# Antibody Fv designs against a bacterial HicB family antitoxin

The target is a bacterial type II toxin-antitoxin system HicB family antitoxin.

Target sequence: MILDIIVKKTDDGFTAEIPSLKGCESWAHDEETVLDKILEIASFYLKIDTLKKLKLDKARVSKNKSVYKLVVEKEFL

Starting heavy (HC) and light (LC) chain variable domains, each numbered sequentially: VH: DVQLVESGGGLVQPGGSRKLSCAASGFTISPFRVHWVRQAPEMGLEWVAYISIYRDRKYYGDTVKGRFTISRDNPKNTLFLQMTSLRSEDTAMYYCARGPPDSGSELGQNSYWGQGTSVTVSS VL: NIMLTQSPSSLAVSAGERVTMSCKSTQSYDPKSLKIRLIAWYQQKPGQSPKLLIYWASKRASGVPDRFTGSGSGTDFTLTINSVQPEDLAVYYCHQDSSHMTFGGGTKLEIK

The predicted pose of the binder on its target:
């Protein structure tokens, strides 16, 4: 399963969201932290208990927006 | 049941070293942000350290930076705090804590703290 | 760095009274922004570990009685206990978690 993580730079920080998971969104002062937060939230939504089930690939970068691909291995779901 | 259990505290001389452990049960520590937080006698809560779940980046409070090292052993389901160059002001109850996920769902909005392990730095 | 300043540092009230305590942040939290979700309140009873009372500035955690109310936005946040009970004897901390946990200095509540 592959999900998009959309990270947007704001005036004072970063937002992250996973559009296919309703309400899966967060904010932090820096990109590393907002990715950490969104991965924690995603693990909760998907009921995943290990990072082995998740792979994060940065797919695309534009002006104030980065798109990451979150790969979830199905045998661990 | 979700539990965090700290251990490794005790009496230590100034300049000494000590390694604290935080064993998680009822959940797998790997995908969760778990912190070390301390509380000196009759004082407030002070954040100590955090290790990120992605890329294992380590973050420290200004008062412990350079002296303390956080680590995590995912197979052992355990968080560690290696303390060195201990001072009297490091005397505190040391907790590990999992805050609520910053989620869009109200389900799972819980915080979990261990009972703490006491470190006393005294001559 | 973000600082959280709580007031008063302590107070004493009789059971049944209404209590209000304050938390001021150096950072502004617009209620329409996701940043408001960083604001929480913890209760720490004597000899116990902290317990979550309020998350997202105003939402009660599971099992928290209705007498506890969190409110506020911008830089100013309030915890209110509408009818204080003897078991509410505790220190109350405001908290935020942007990259690390930040706690206010706490407000100690004593019952009569």
């Amino acid at each position: 399963m592959i999900l998009d993580i959309i990270v947007k730079k704001t005036d004072d920080g970063f937002t992250a969201e996973i559009p296919s998971l309703k309400g899966c969104e967060s904010w932090a002062h820096d990109e590393e932290t907002v990715l950490d937060k969104i991965l924690e939230i995603a693990s909760f939504y998907l009921k995943i208990d290990t990072l082995k089930k998740l792979k994060l690939d940065k797919a695309r970068v534009s002006k104030n927006k980065s798109v990451y691909k979150l790969v979830v291995e199905k045998e661990f779901l | 049941d979700v539990q965090l259990v700290e251990s490794g505290g005790g009496l230590v001389q100034p300049g000494g070293s000590r390694k604290l452990s935080c064993a998680a049960s009822g959940f797998t520590i790997s995908p969760f942000r778990v912190h070390w937080v301390r509380q000196a006698p009759e004082m407030g809560l002070e954040w100590v350290a955090y290790i990120s779940i992605y890329r294992d980046r380590k973050y420290y409070g200004d008062t412990v930076k350079g002296r303390f090292t956080i680590s995590r052993d995912n197979p052992k389901n355990t968080l560690f705090l290696q303390m060195t160059s201990l001072r009297s002001e490091d005397t505190a109850m040391y907790y590990c804590a999992r805050g609520p996920p910053d989620s869009g769902s109200e389900l799972g909005q819980n915080s979990y703290w261990g009972q703490g392990t006491s470190v006393t730095v005294s001559s | 760095n973000i600082m959280l300043t709580q007031s008063p540092s302590s107070l004493a009230v009789s059971a049944g009274e209404r209590v209000t305590m304050s938390c001021k942040s150096t950072q502004s939290y617009d209620p329409k922004s996701l940043k408001i979700r960083l604001i929480a309140w913890y209760q720490q009873k004597p000899g116990q570990s902290p317990k979550l009372l309020i998350y997202w500035a105003s939402k009660r955690a599971s099992g928290v009685p209705d007498r506890f109310t969190g409110s506020g936005s911008g830089t100013d946040f309030t915890l209110t206990i509408n009818s204080v009970q003897p078991e509410d004897l505790a220190v109350y901390y405001c908290h935020q978690d942007s990259s690390h946990m930040t706690f206010g200095g706490g407000t100690k509540l004593e019952i009569k």

All structures and binding outcomes here are predictions; none are measured.

## 1. Candidate at HC 31, 52, 102 and 103

Mutating HC proline 31 to lysine, serine 52 to alanine, aspartate 102 to tryptophan and serine 103 to methionine is predicted to lower binding. HC Lys31 gains a salt bridge to target Asp49 but leaves Ser43. In CDR-H3, Trp102 trades a hydrogen bond to target Ser26 and a salt bridge to Lys37 for packing, possibly a poor exchange. The starting design stays.

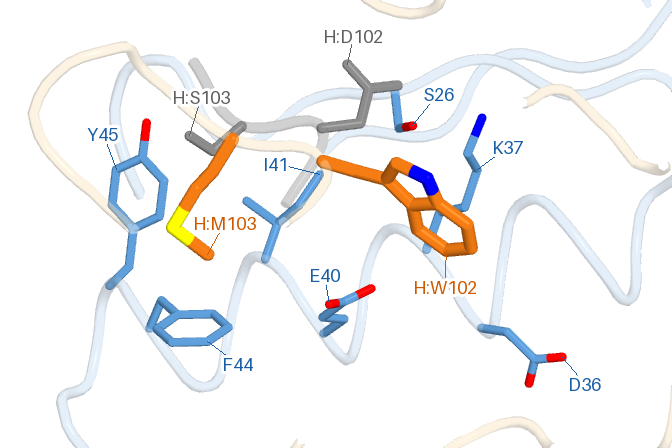
HC aspartate 102 to tryptophan and serine 103 to methionine near target Ser26, Lys37 and Ile41, with old side chains gray, new ones orange and target residues blue. Here and below, any dashes link polar atoms that lie close in one sampled model; only those that persist from model to model count as bonds in the text.

## 2. Candidate at HC 32 and 101

Changing HC phenylalanine 32 to serine and proline 101 to serine renders the modelled binder stickier. Neither serine makes much contact, so the benefit is probably indirect. In CDR-H1, Arg33 gains a salt bridge to target Asp36 and escapes the like charge of Lys37, while HC Asp102 adds a hydrogen bond to the target Trp27 backbone. Both mutations carry forward.

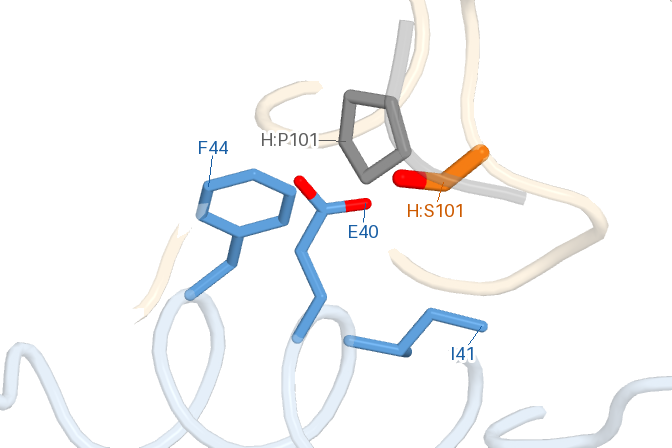
HC proline 101 to serine near target Glu40, Ile41 and Phe44.

## 3. Candidate at LC 97 and 99

Our model suggests that LC aspartate 97 to histidine with serine 99 to lysine leaves recognition about the same. In CDR-L3, His97 keeps the backbone hydrogen bond to target Lys37 and adds another bond to it. LC Lys99, like the serine, only grazes target Asp30 and Thr33. Neither mutation is kept.

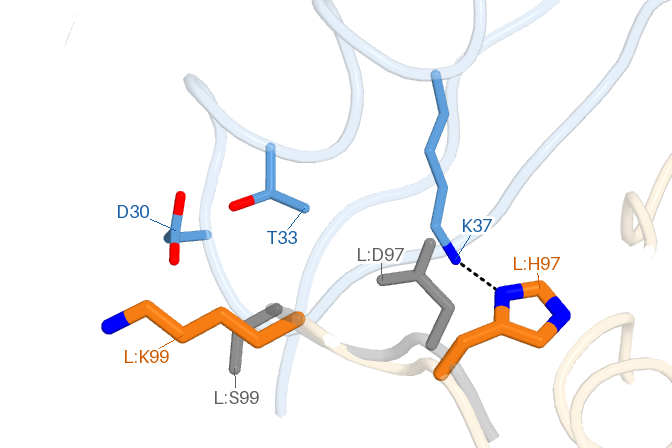
LC aspartate 97 to histidine and serine 99 to lysine near target Asp30, Thr33 and Lys37.

## 4. Candidate at HC 54 and 102–104

With HC tyrosine 54 to aspartate, aspartate 102 to serine, serine 103 to threonine and glycine 104 to alanine, predicted binding deteriorates sharply. No reliable complex emerges, so any explanation is tentative. HC Asp54 would put charge where tyrosine meets target Leu39 and Leu56, and HC Ser102 cannot form the salt bridge to target Lys37. The candidate is dropped.

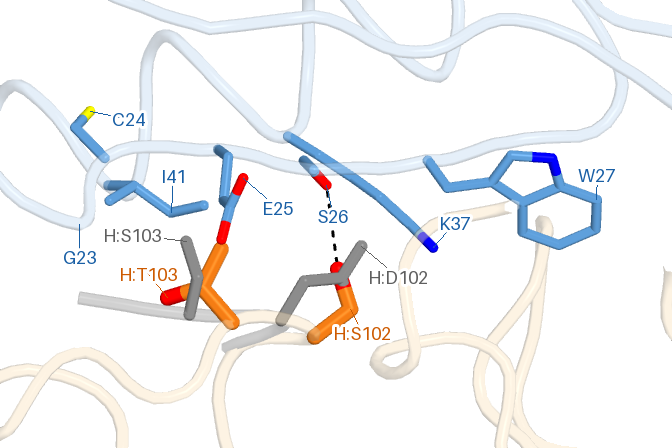
HC aspartate 102 to serine and serine 103 to threonine near target Gly23, Ser26 and Lys37.

## 5. Candidate at HC 54 and LC 98

Applied together, HC tyrosine 54 to leucine and LC serine 98 to aspartate yield a looser predicted binder. In CDR-H2, Leu54 still meets target Leu39 and Leu56 and adds Leu35. LC Asp98 leaves target Trp27 and hydrogen-bonds to both side chain and backbone of His29. HC Asp102 loses its bond to target Trp27, but the contacts do not clearly explain the decline. Neither mutation is kept.

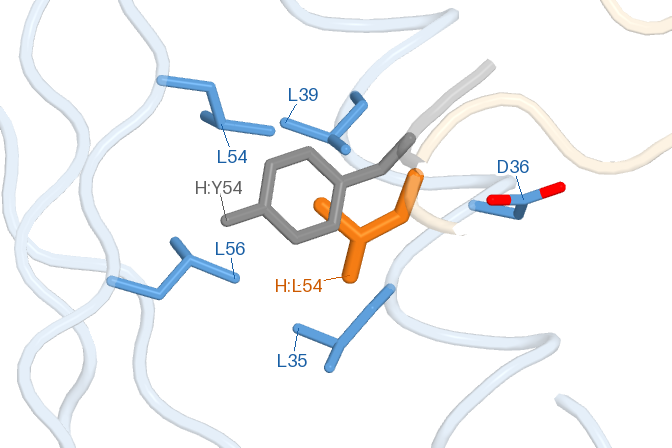
HC tyrosine 54 to leucine near target Leu35, Leu39 and Leu56.

## 6. Candidate at HC 102 and 105, LC 34 and 98

Introducing HC aspartate 102 to glutamate and serine 105 to arginine, with LC leucine 34 to tyrosine and serine 98 to glutamate, is expected to lower binding greatly. HC Glu102 keeps the salt bridge but loses the bond to the target Trp27 backbone, and LC Glu98 approaches the like-charged target Asp30. These costs may outweigh HC Arg105 packing against target Tyr45 and LC Tyr34 bonding to target Glu25. The best design so far stands.

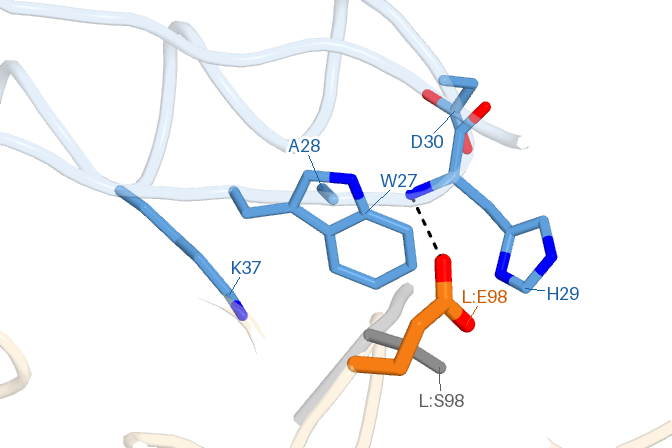
LC serine 98 to glutamate near target His29, Asp30 and Lys37.

## 7. Candidate at HC 33 and 103

Changing HC arginine 33 to threonine and serine 103 to threonine makes the modelled binder less sticky. Short, neutral HC Thr33 gives up the salt bridge to target Asp36 and most contact with Lys37 and Glu40. New packing of HC Thr103 against target Ile41 and Phe44 apparently cannot compensate. The candidate is dropped.

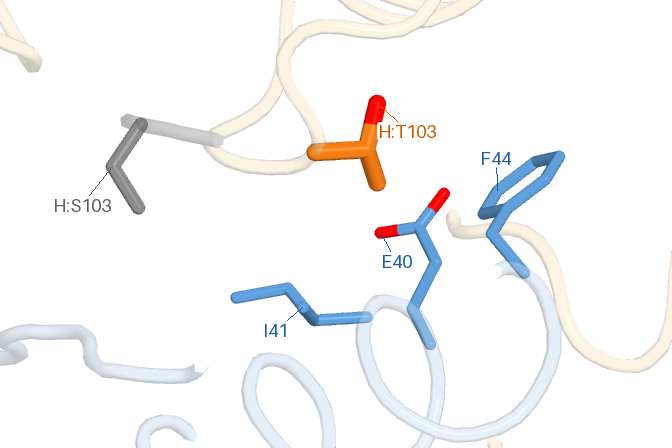
HC serine 103 to threonine near target Ile41 and Phe44, with the old binder laid onto the new pose.

## 8. Candidate at HC 28 and 107, LC 97 and 98

Our model suggests that HC threonine 28 to serine and leucine 107 to glutamate, with LC aspartate 97 to histidine and serine 98 to aspartate, enhance recognition. HC Ser28 adds a hydrogen bond to the target Asp49 backbone, and neighboring CDR-H1 residues reach target Thr50 and Leu51. LC Asp98 bonds to target His29, as in candidate 5, while HC Glu107 largely releases target Phe44. No single mutation can be credited, and all four carry forward.

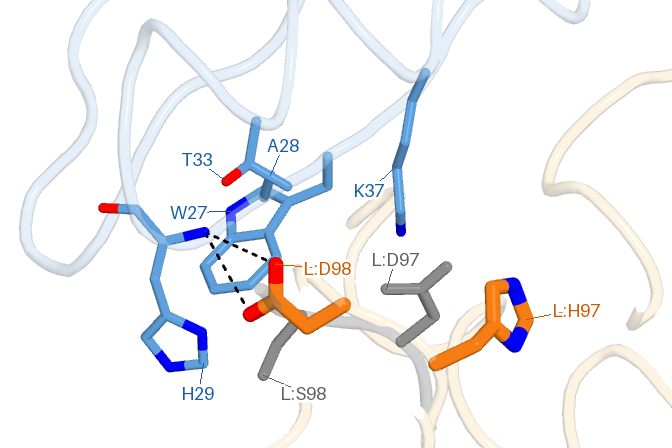
LC serine 98 to aspartate and aspartate 97 to histidine near target Ala28, His29 and Lys37.

## 9. Candidate at HC 102 and LC 98

With HC aspartate 102 to tyrosine and LC aspartate 98 to threonine, predicted binding falls far below that of the best design so far. HC Tyr102 loses the bonds to target Ser26, Trp27 and Lys37, and LC Thr98 those to target His29. In CDR-L1, Lys35 also loses its salt bridge to target Asp12, suggesting that the disruption spreads. Both aspartates stay.

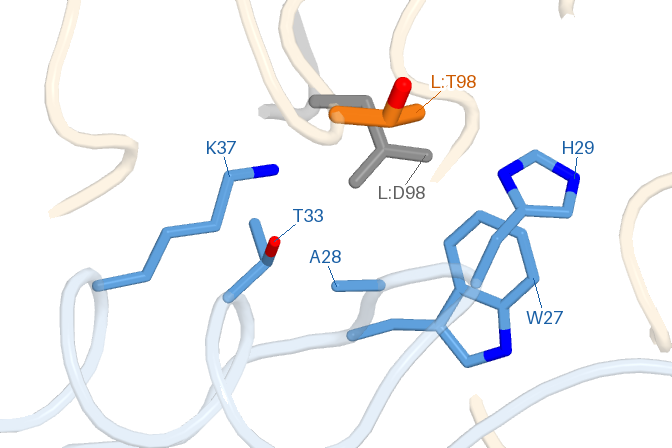
LC aspartate 98 to threonine near target Trp27 and His29.

## 10. Candidate at HC 98 and 108

Applied together, HC arginine 98 to serine and glycine 108 to arginine yield a much looser predicted binder. The original CDR-H3 residues only brush target Glu40 and Phe44, respectively, and the candidate cannot be placed reliably. A bulky charge beside the phenylalanine or an altered loop shape could be responsible. Neither mutation is kept.

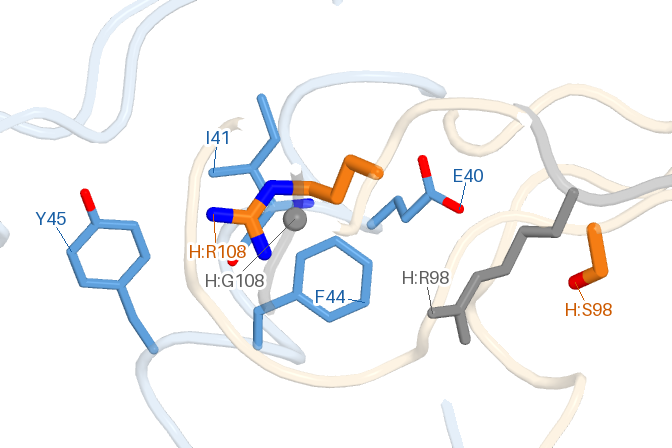
HC glycine 108 to arginine and arginine 98 to serine near target Glu40 and Phe44, with the candidate laid onto the earlier pose.

## 11. Candidate at HC 31 and 108

Introducing HC proline 31 to valine and glycine 108 to leucine is predicted to raise binding. HC Val31 keeps target Ser43, Asp49 and Leu51 and adds Thr50. HC Leu108 packs against target Ile41 and Phe44, a greasy helix surface that glycine left mostly untouched. Nonpolar side chains appear to suit both sites, and the pair carries forward.

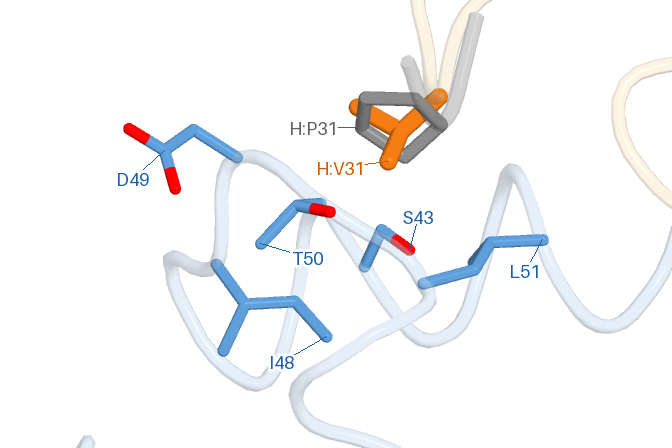
HC proline 31 to valine near target Ser43, Asp49, Thr50 and Leu51.

## 12. Candidate at HC 99 and 103

Changing HC glycine 99 to proline and serine 103 to glycine leaves the modelled binder about as sticky. HC position 99 makes no lasting target contact either way. HC Gly103 gives up a hydrogen bond to the target Gly23 backbone and packing against Ile41, which suggests these contacts are dispensable here. The best design so far stands.

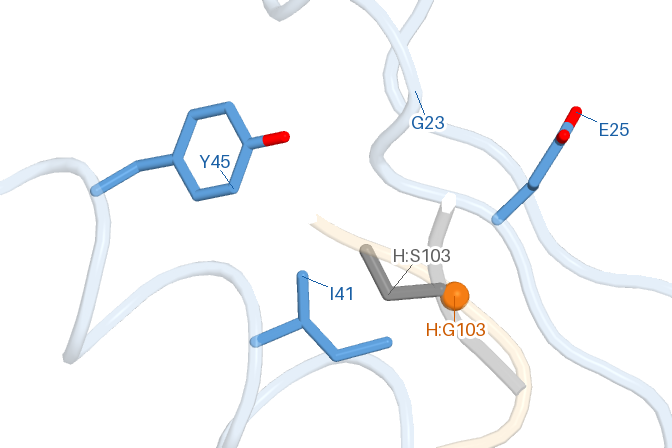
HC serine 103 to glycine near target Gly23, Glu25 and Ile41.

## 13. Candidate at HC 54 and 59

Our model suggests that HC tyrosine 54 to methionine with tyrosine 59 to arginine hinders recognition. HC Met54 keeps the backbone bond to target Asp36 but, of the three target leucines the ring covered, retains only Leu39. HC Arg59 is as peripheral as its predecessor, so lost packing is the likelier cause. The candidate is dropped.

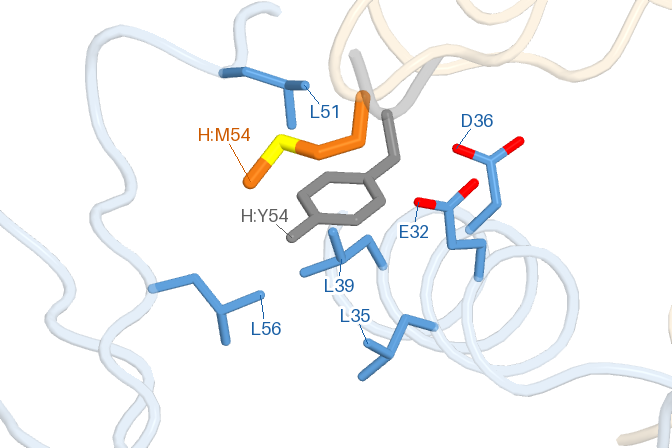
HC tyrosine 54 to methionine near target Leu35, Leu39 and Leu56.

## 14. Candidate at HC 102 and LC 98

With HC aspartate 102 to asparagine and LC aspartate 98 to tryptophan, predicted binding deteriorates. HC Asn102 preserves size but not charge, losing the salt bridge to target Lys37 and the bond to Trp27. LC Trp98 packs against target Trp27 and His29 but forfeits the His29 hydrogen bonds. Either polar loss may matter, and neither mutation is kept.

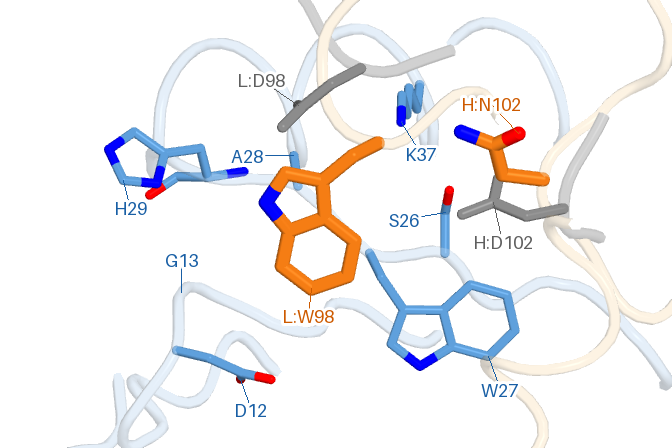
LC aspartate 98 to tryptophan and HC aspartate 102 to asparagine near target Ser26, Trp27, His29 and Lys37.

## 15. Candidate at HC 50 and LC 35

Applied together, HC tyrosine 50 to lysine and LC lysine 35 to threonine yield a looser predicted binder. Despite its positive charge, HC Lys50 does not replace the tyrosine's hydrogen bond to target Asp36. LC Thr35 still touches target Trp27 but cannot form the salt bridge to Asp12. The candidate is dropped.

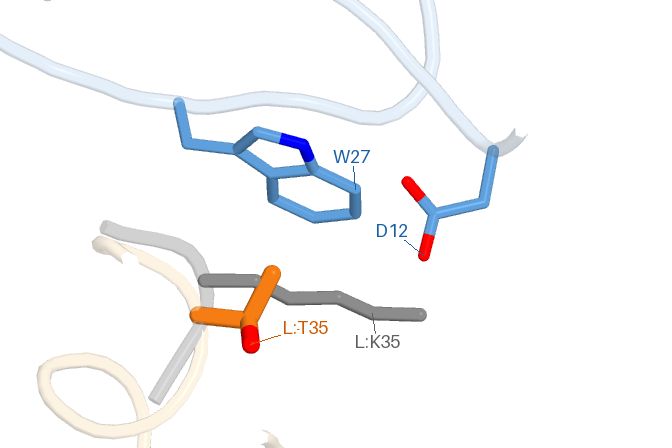
LC lysine 35 to threonine near target Asp12 and Trp27.

## 16. Candidate at HC 33, 50 and 104, LC 98

Introducing HC arginine 33 to phenylalanine, tyrosine 50 to valine and glycine 104 to arginine, with LC aspartate 98 to glutamine, is expected to lower binding greatly. HC Phe33 and Val50 remove the salt bridge and a hydrogen bond to target Asp36. HC Arg104 gains a salt bridge to target Glu25 but loses the backbone pairing with Gly23, and LC Gln98 loses the bond to the target His29 side chain. None is kept.

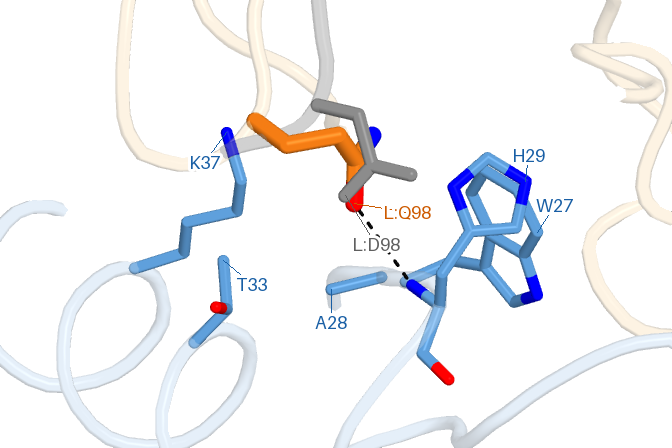
LC aspartate 98 to glutamine near target Ala28, His29 and Lys37.

## Final design and target preferences

Candidate 11, which includes the mutations of candidates 2 and 8, is the overall best. Its interface is confidently modelled, and its predicted binding is far better than that of the starting design.

Final sequence: VH: DVQLVESGGGLVQPGGSRKLSCAASGFSISVSRVHWVRQAPEMGLEWVAYISIYRDRKYYGDTVKGRFTISRDNPKNTLFLQMTSLRSEDTAMYYCARGPSDSGSEELQNSYWGQGTSVTVSS VL: NIMLTQSPSSLAVSAGERVTMSCKSTQSYDPKSLKIRLIAWYQQKPGQSPKLLIYWASKRASGVPDRFTGSGSGTDFTLTINSVQPEDLAVYYCHQHDSHMTFGGGTKLEIK

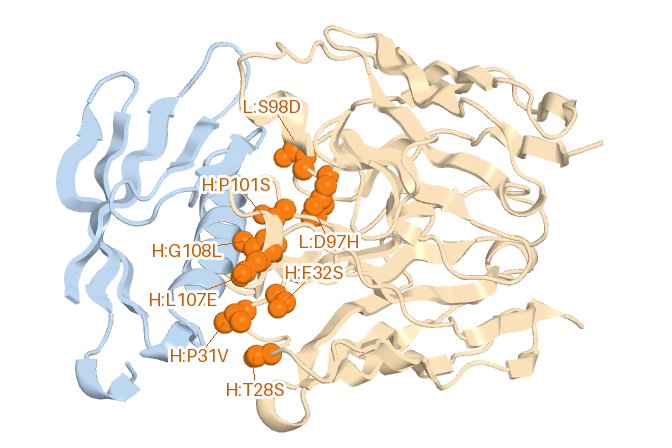
The final complex, with target pale blue, binder pale orange and side chains that differ from the start as orange spheres.

Because mutations come in groups, individual preferences are inferences. The predictions favor polar partners for the target's charged helix: HC Arg33 and Tyr50 at Asp36, and HC Asp102 linking Lys37 to strand residues Ser26 and Trp27. Every candidate replacing HC Asp102 fares worse, even with glutamate. The best design also pairs LC Asp98 with target His29 and LC Lys35 with target Asp12.

Around this core, the predictions favor aromatic HC Tyr54 over target Leu35, Leu39 and Leu56, nonpolar HC Leu108 against target Ile41 and Phe44, and compact HC Val31 beside target Asp49 to Leu51. They disfavor charge against the greasy patches, a side chain at HC Gly104, and trading the core's polar bonds for bulk.